# Side-chain changes in a minibinder for a bacterial DUF4242 domain-containing protein

The target is a DUF4242 domain-containing protein from bacteria.

Target sequence: MSSTFYIVHHEFKAGKAEKWWETAYAAMAPGGGWDDAVVANKEKGFYNHSANAVTKNGPVYCFWEVKEGISAEEFQEFIDGPSGPGFGQDALMNICKPIDTALMNGQTPYPPVFS

Starting binder sequence: MKKEDKETLEKWLKKVAKNPESFDLEAVTELSEVIRNAAENGEITEEAEDEMMDELKAVFLAEDSKKLALYKEFAYGLIEKVEEHANQ

Backbone model:
């Protein structure tokens, strides 16, 4: 039983970064809904471990864990979809790449949250 | 299109022609900036920007044997969209 970890590369579309950041900050604030979204997504088999901004205008690199049995294509569709990190704003171009943990001696980038 | 962005398109044409494996996340970062600049400068529409971003993703995800052909379609397609917009 093992989940798959992904690195996700996000690029901002023209003029979208500022509103995207405002939405992200509001969601992460106490009572902003981020915790509810995390619970809902985890029930679907998707868990964000981190978001790593390089600059205010991108790129952003995120680490996700995906429950065993969910394909790379299904994960890409989730990331591109309305429940994904774009906040329904059409702000991001997203590329999902599975992390090859065998190259790291089986070590995962984060402790798994799926059993 | 900015001179620097035209140079970026040519740089990646040469790199992909020599070694398709070289088309990595550096390419994605640099070429998405080319697309974004064109949109920010009013040289392509938001719809064209979305189409070009999808094509860039397709080049990155393509098998190495197909990357050069797909890159040419991407790069020439972007140039064509910029030229069409300029003639309107």
């Amino acid at each position: 039983m093992s989940s798959t970890f992904y690195i996700v590369h996000h690029e901002f579309k023209a003029g979208k970064a500022e509103k995207w950041w405002e939405t992200a900050y509001a969601a992460m604030a106490p009572g902003g809904g981020w915790d509810d979204a995390v619970v809902a997504n985890k029930e679907k088999g998707f868990y964000n471990h981190s978001a790593n901004a390089v600059t205010k205008n991108g790129p952003v690199y995120c680490f996700w864990e995906v429950k065993e049995g969910i394909s790379a294509e299904e994960f890409q569709e989730f990331i591109d979809g309305p429940s994904g990190p774009g906040f329904g704003q059409d702000a991001l171009m997203n590329i999902c790449k599975p992390i090859d943990t065998a190259l790291m001696n089986g070590q995962t980038p984060y402790p798994p949250v799926f059993s | 299109m900015k001179k620097e962005d035209k140079e970026t398109l040519e740089k990646w044409l040469k790199k992909v022609a020599k070694n398709p494996e070289s088309f990595d996340l550096e390419a994605v970062t640099e070429l998405s900036e080319v697309i974004r600049n064109a949109a920010e400068n009013g040289e392509i529409t938001e719809e064209a920007e979305d189409e070009m971003m999808d094509e860039l993703k397709a080049v990155f995800l393509a098998e190495d044997s197909k990357k050069l052909a797909l890159y040419k379609e991407f790069a020439y397609g972007l140039i064509e969209k910029v030229e069409e917009h300029a003639n309107q």

All structures and binding effects described here are predicted by computation, and none has been measured.

## Round 1: Methionine in place of Arg36

Problem: In what direction, if any, would methionine in place of the binder's Arg36 move binding?

Solution: Sharply downward, by prediction. On binder helix 2, Arg36 forms a salt bridge with target Glu11, hydrogen-bonds to the backbone of target Phe12 and rests against target Lys13 and Ala14. The variant has no reliable modelled pose, plausibly because methionine supplies neither the charge nor the hydrogen-bond donor. The start remains the running best.

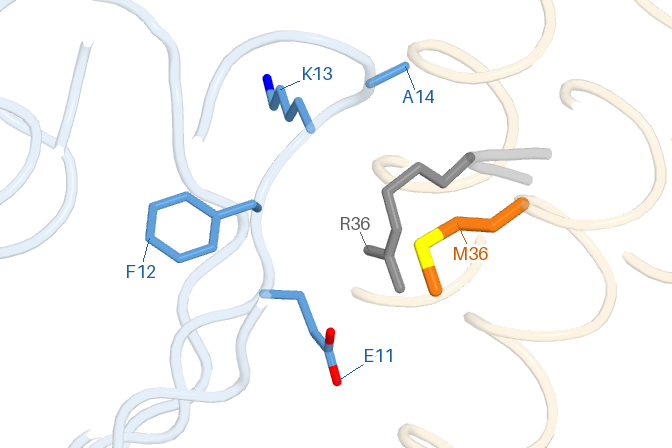
Methionine (orange) in place of binder Arg36 (gray), with target Glu11, Phe12, Lys13 and Ala14 in blue. The close-ups each come from a single predicted structure, whose polar contacts are dashed; only those that persist from model to model count as bonds in the text.

## Round 2: Threonine in place of Arg36

Problem: How does threonine in place of binder Arg36 compare with the running best?

Solution: It probably underperforms, and its placement on the target is uncertain. Threonine can hydrogen-bond, but it is neutral and likely too short to reach target Glu11 and Phe12 as arginine does.

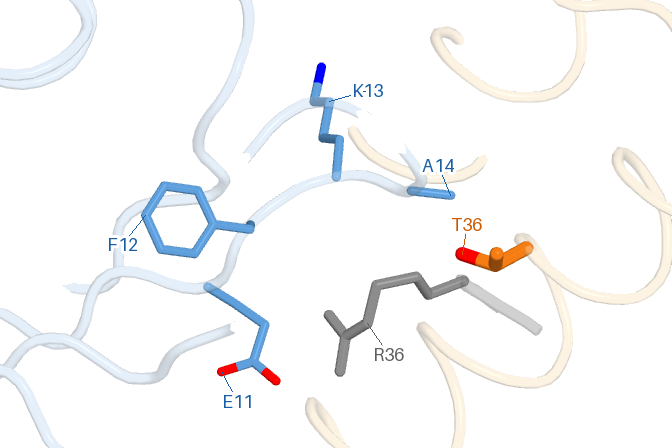
Threonine in place of binder Arg36, with target Glu11 through Ala14.

## Round 3: Arginine in place of Ser32

Problem: Is arginine in place of binder Ser32 an improvement over the running best?

Solution: No, it is predicted to be a large step backward. Ser32, on helix 2, sits against target Glu11 and hydrogen-bonds to it. Arginine might seem a natural partner for that glutamate, yet no dependable pose emerges. A long side chain may not fit where serine does.

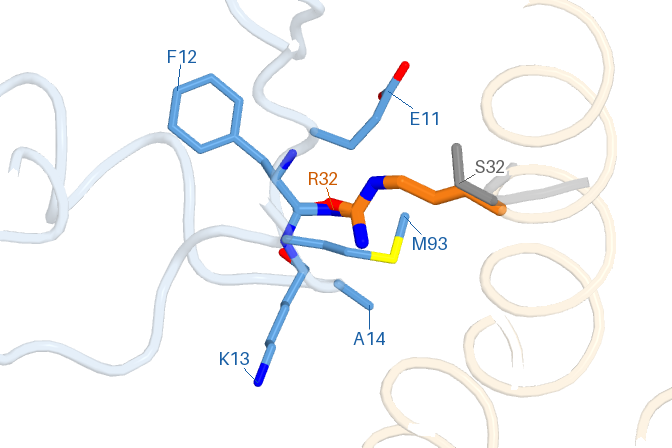
Arginine in place of binder Ser32, with target Glu11 through Ala14 and Met93.

## Round 4: Leucine in place of Arg36

Problem: Any binding penalty from leucine in place of binder Arg36?

Solution: Yes, a heavy predicted penalty, with no clear bound arrangement. Leucine's hydrocarbon side chain cannot reproduce arginine's bonds to target Glu11 and the Phe12 backbone, which suggests that packing alone is not enough here.

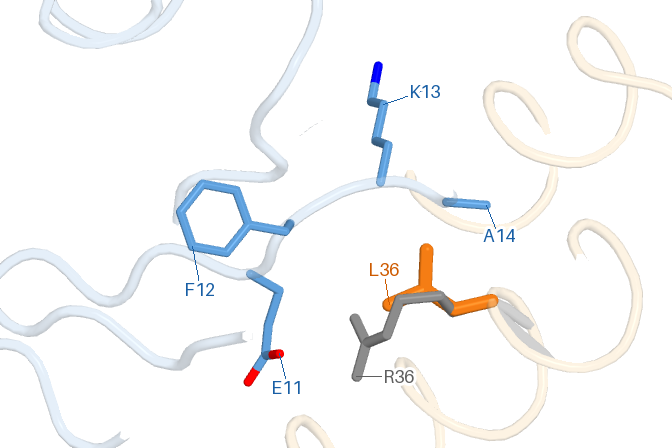
Leucine in place of binder Arg36, overlaid on the earlier pose, with target Glu11 through Ala14.

## Round 5: Isoleucine in place of Glu49

Problem: Good or bad for binding: isoleucine in place of binder Glu49?

Solution: Very bad, as computed. Glu49, on helix 3, lies against target Lys13 and Ala14 and hydrogen-bonds to the latter's backbone. The variant cannot be placed with confidence, but isoleucine's inability to make that bond is a likely cause.

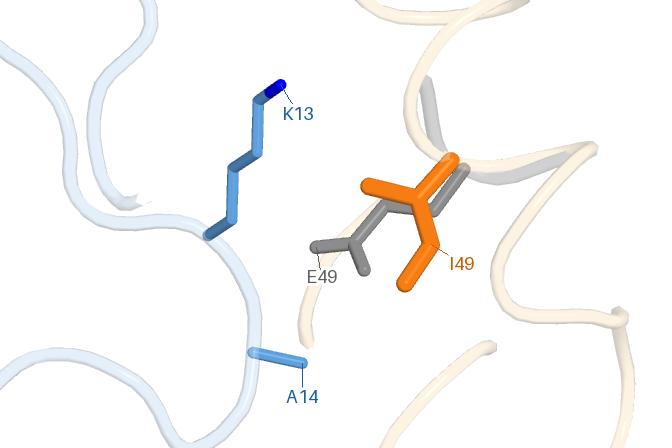
Isoleucine in place of binder Glu49, overlaid on the earlier pose, with target Lys13 and Ala14.

## Round 6: Glutamate in place of Arg36

Problem: With glutamate in place of Arg36, the binder binds about as well as the running best. True or false?

Solution: False; it is expected to bind far worse, and its pose is unresolved. Reversing the charge would set an acid opposite target Glu11, presumably turning a salt bridge into repulsion.

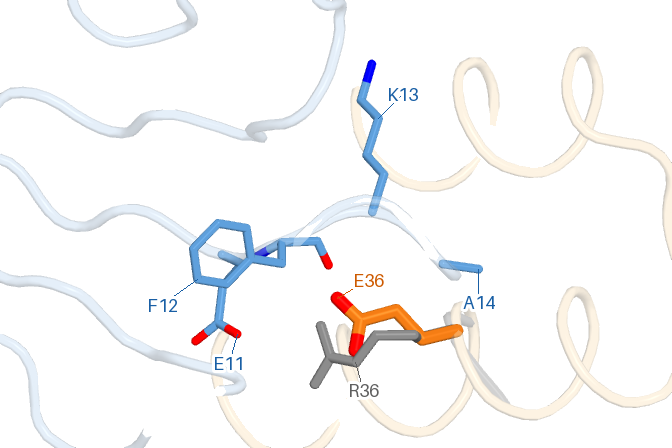
Glutamate in place of binder Arg36, overlaid on the earlier pose, with target Glu11 through Ala14.

## Round 7: Methionine in place of Thr29

Problem: Which way, if any, would methionine in place of binder Thr29 move binding?

Solution: Downward, in the prediction. Thr29, on helix 2, hydrogen-bonds to target Glu11. Methionine has no donor for that carboxylate, which may explain the decline, though the modelled complex is too uncertain to show its contacts.

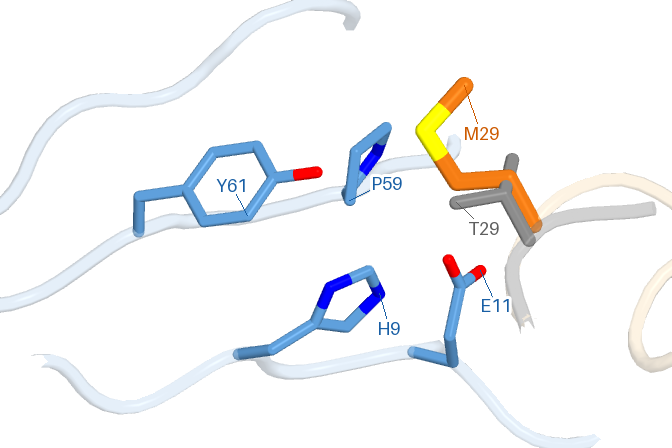
Methionine in place of binder Thr29, with target His9, Glu11, Pro59 and Tyr61.

## Round 8: Arginine in place of Glu40

Problem: How does arginine in place of binder Glu40 fare against the running best?

Solution: It is predicted to underperform. Glu40, on helix 2, touches target Ala14, while the variant has no trustworthy pose. That modest contact explains little, but a positive charge may be unwelcome near a target stretch carrying Lys13 and Lys16.

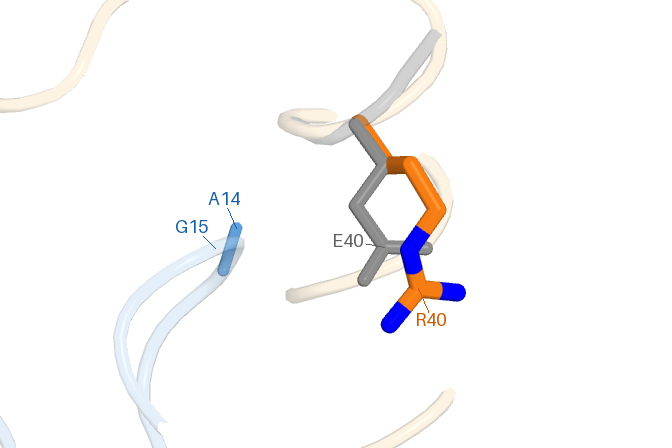
Arginine in place of binder Glu40, overlaid on the earlier pose, with target Ala14 and Gly15.

## Round 9: Tryptophan in place of Glu40

Problem: Does tryptophan in place of binder Glu40 improve on the running best?

Solution: No, it is a major computed setback, and the binding geometry is left in doubt. Like arginine, tryptophan removes a negative charge and adds bulk beside target Ala14. Either effect could be responsible.

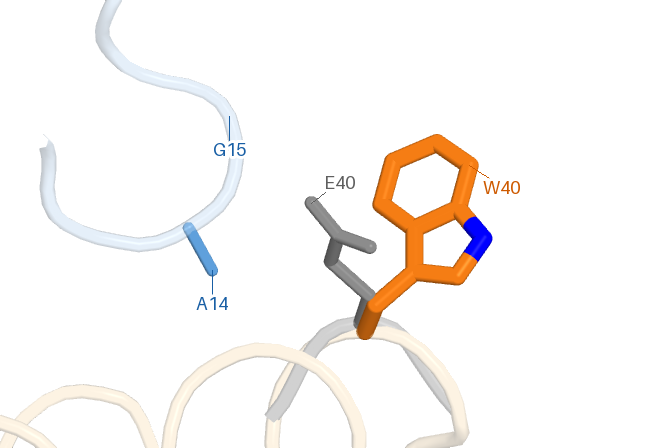
Tryptophan in place of binder Glu40, overlaid on the earlier pose, with target Ala14 and Gly15.

## Round 10: Lysine in place of Ser32

Problem: Is there a binding penalty for lysine in place of binder Ser32?

Solution: Yes, a large one is expected. Serine's close contact with target Glu11 gives way to an unsettled pose. Both lysine and arginine may crowd this spot or repel binder Arg36, one helical turn away. The start is still the running best.

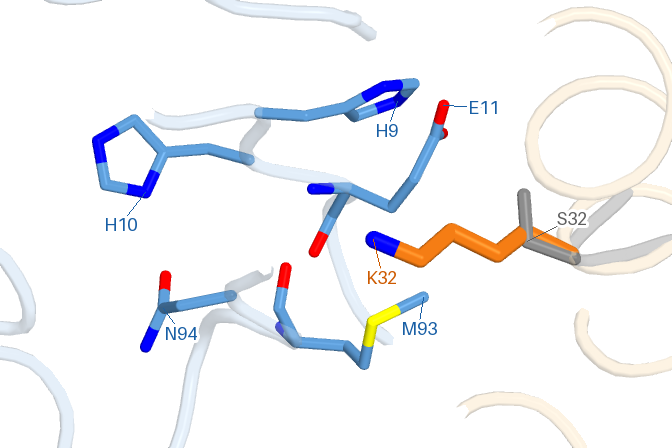
Lysine in place of binder Ser32, overlaid on the earlier pose, with target His9, Glu11, Met93 and Asn94.

## Round 11: Histidine in place of Thr29

Problem: Is histidine in place of binder Thr29 good or bad for binding?

Solution: Very good, by prediction. Histidine keeps the hydrogen bond to target Glu11 and also presses against that residue and Pro59, in a target loop. Its ring seems to add contact surface while preserving the polar bond that methionine cannot offer. The His29 variant becomes the running best.

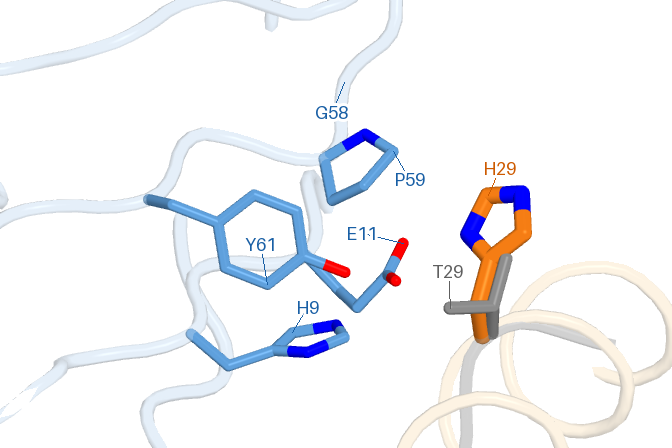
Histidine in place of binder Thr29, with target His9, Glu11, Pro59 and Tyr61.

## Round 12: Asparagine in place of Lys57

Problem: Asparagine in place of binder Lys57 leaves binding about equal to the running best. True or false?

Solution: False; predicted binding is far worse. Lys57, on helix 3, forms a salt bridge with target Asp80 and a hydrogen bond to the backbone of target Asn94. Shorter and neutral, asparagine probably cannot span these partners, and no convincing pose results. Lys57 stays.

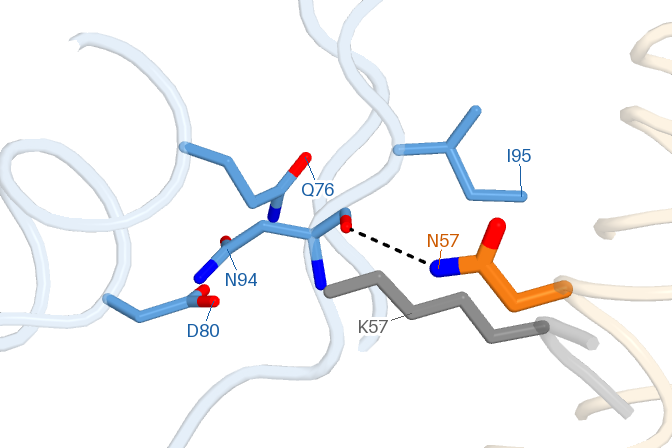
Asparagine in place of binder Lys57, with target Gln76, Asp80, Asn94 and Ile95.

## Round 13: Phenylalanine in place of Met53

Problem: In what direction, if any, would phenylalanine in place of binder Met53 shift binding?

Solution: Upward, as modelled. Met53, on helix 3, contacts target Met93; phenylalanine keeps that contact and also reaches target Lys13. The broad ring may cover these side chains' nonpolar parts better, apparently outweighing the loss of binder Ser32's hydrogen bond to target Glu11. Phe53 joins His29 in the running best.

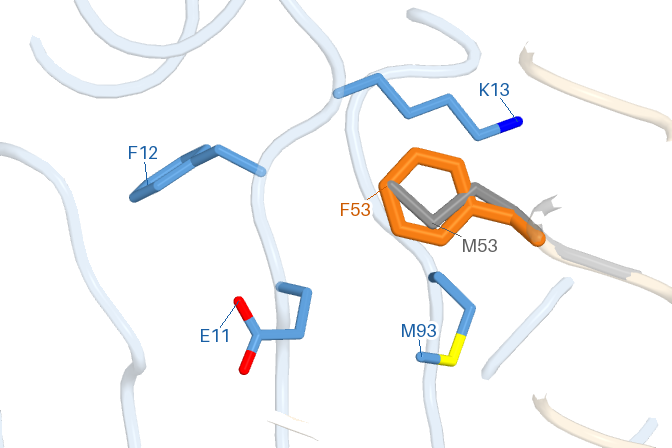
Phenylalanine in place of binder Met53, with target Glu11, Phe12, Lys13 and Met93.

## Round 14: Leucine in place of Glu49

Problem: How does leucine in place of binder Glu49 measure up to the running best?

Solution: It probably underperforms by a wide margin. Leucine still touches target Ala14 but loses the backbone hydrogen bond and the contact with target Lys13. Binder Arg36 and Glu40 also stop packing against target Lys13 and Ala14, respectively. Glutamate, which is retained, may help seat this whole target loop.

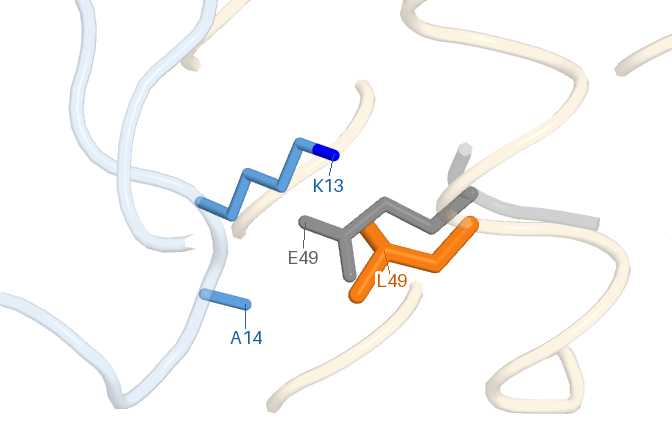
Leucine in place of binder Glu49, with target Lys13 and Ala14.

## Round 15: Valine in place of Phe60

Problem: Is valine in place of binder Phe60 an improvement over the running best?

Solution: Yes, a predicted improvement. Phe60, on helix 3, lies against Ile95 and Lys97 on a target strand, whereas valine touches only Ile95. The contacts do not explain the gain, although a smaller hydrophobic group might let the helix settle more easily. Val60 is carried forward with His29 and Phe53.

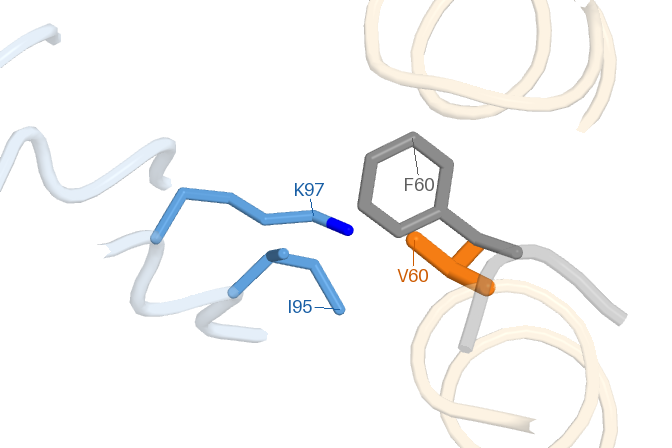
Valine in place of binder Phe60, with target Ile95 and Lys97.

## Round 16: Tryptophan in place of Glu49

Problem: Does tryptophan in place of binder Glu49 carry a binding penalty?

Solution: Yes, a severe computed penalty. Tryptophan spreads over target Lys13, Ala14 and Lys16 but lacks glutamate's hydrogen bond to the Ala14 backbone. Elsewhere, binder Leu61 meets target Ile95, while binder Arg36 loses contact with target Lys13. Extra packing seems a poor substitute for the carboxylate, and Glu49 stays.

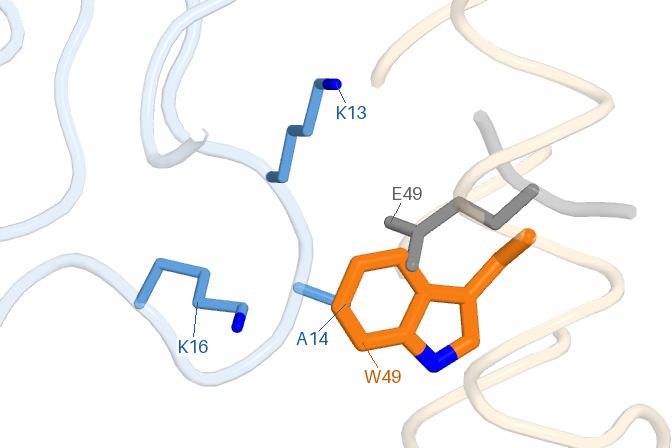
Tryptophan in place of binder Glu49, with target Lys13, Ala14 and Lys16.

## Round 17: Aspartate in place of Glu49

Problem: Good or bad for binding: aspartate in place of binder Glu49?

Solution: Neither, according to the prediction. Aspartate preserves both the packing and the backbone hydrogen bond with target Ala14. Binder Leu25 gains contact with target Lys97, while binder Arg36 loses contact with target Lys13. The carboxylate appears to matter more than its exact reach. The running best is unchanged.

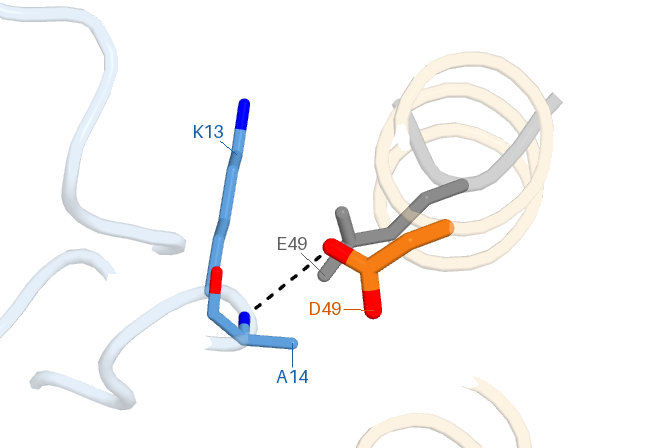
Aspartate in place of binder Glu49, with target Lys13 and Ala14.

## Round 18: Aspartate in place of Glu46

Problem: The variant with aspartate in place of binder Glu46 and the running best bind about equally. True or false?

Solution: True, their expected binding is about equal. Glu46, on helix 3, forms a salt bridge with target Lys16 but also sits near the negative target Asp90. Aspartate makes no consistent target contact, so losing an attraction and a repulsion may roughly cancel. Glu46 is kept.

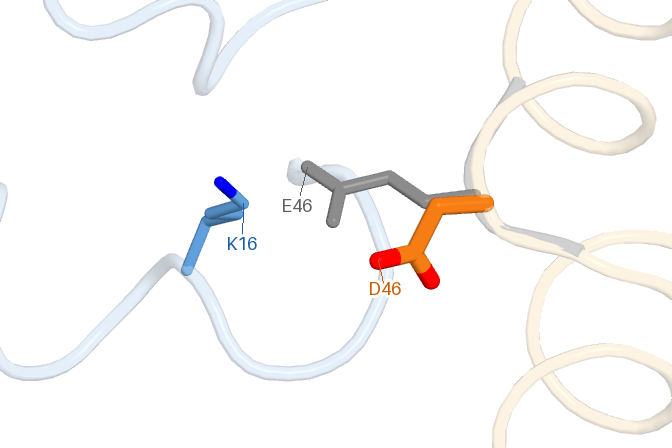
Aspartate in place of binder Glu46, with target Lys16.

## The overall best design

The best design, predicted to bind far better than the start, has histidine in place of Thr29, phenylalanine in place of Met53 and valine in place of Phe60.

Final binder sequence: MKKEDKETLEKWLKKVAKNPESFDLEAVHELSEVIRNAAENGEITEEAEDEMFDELKAVVLAEDSKKLALYKEFAYGLIEKVEEHANQ

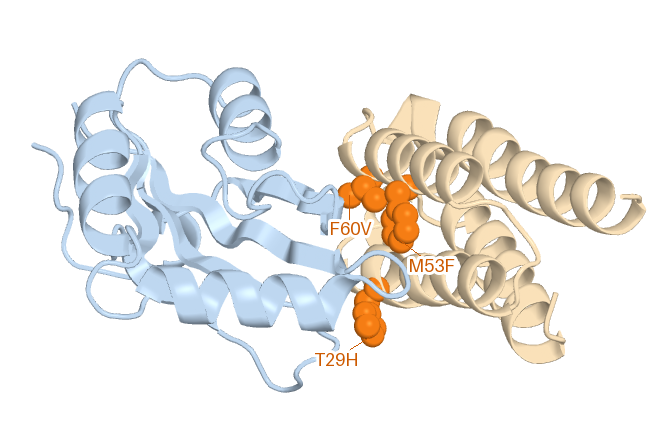
The final complex, with the target pale blue, the binder pale orange and the side chains that differ from the start as orange spheres.

## What this target wants from a binder

On binder helix 2, the predictions favor polar partners for target Glu11: histidine at 29, which also reaches target Pro59, a small serine at 32, and arginine at 36, which also bonds to the target backbone. Binder Leu25 and Val28 add packing against target His9, though neither is varied here.

On helix 3, they favor either acid at 49 for the backbone of target Ala14, and lysine at 57 for target Asp80. The preferred hydrophobic size depends on the site: an aromatic ring at 53 against target Lys13 and Met93, but a compact valine at 60 against target Ile95. Position 46 tolerates either acid.

The predictions disfavor replacing binder Arg36, or putting methionine at 29, long positive side chains at 32, arginine or tryptophan at 40, hydrophobic residues at 49 or asparagine at 57. Adjustments to packing fare best when they leave the charged groups at 36, 49 and 57 in place.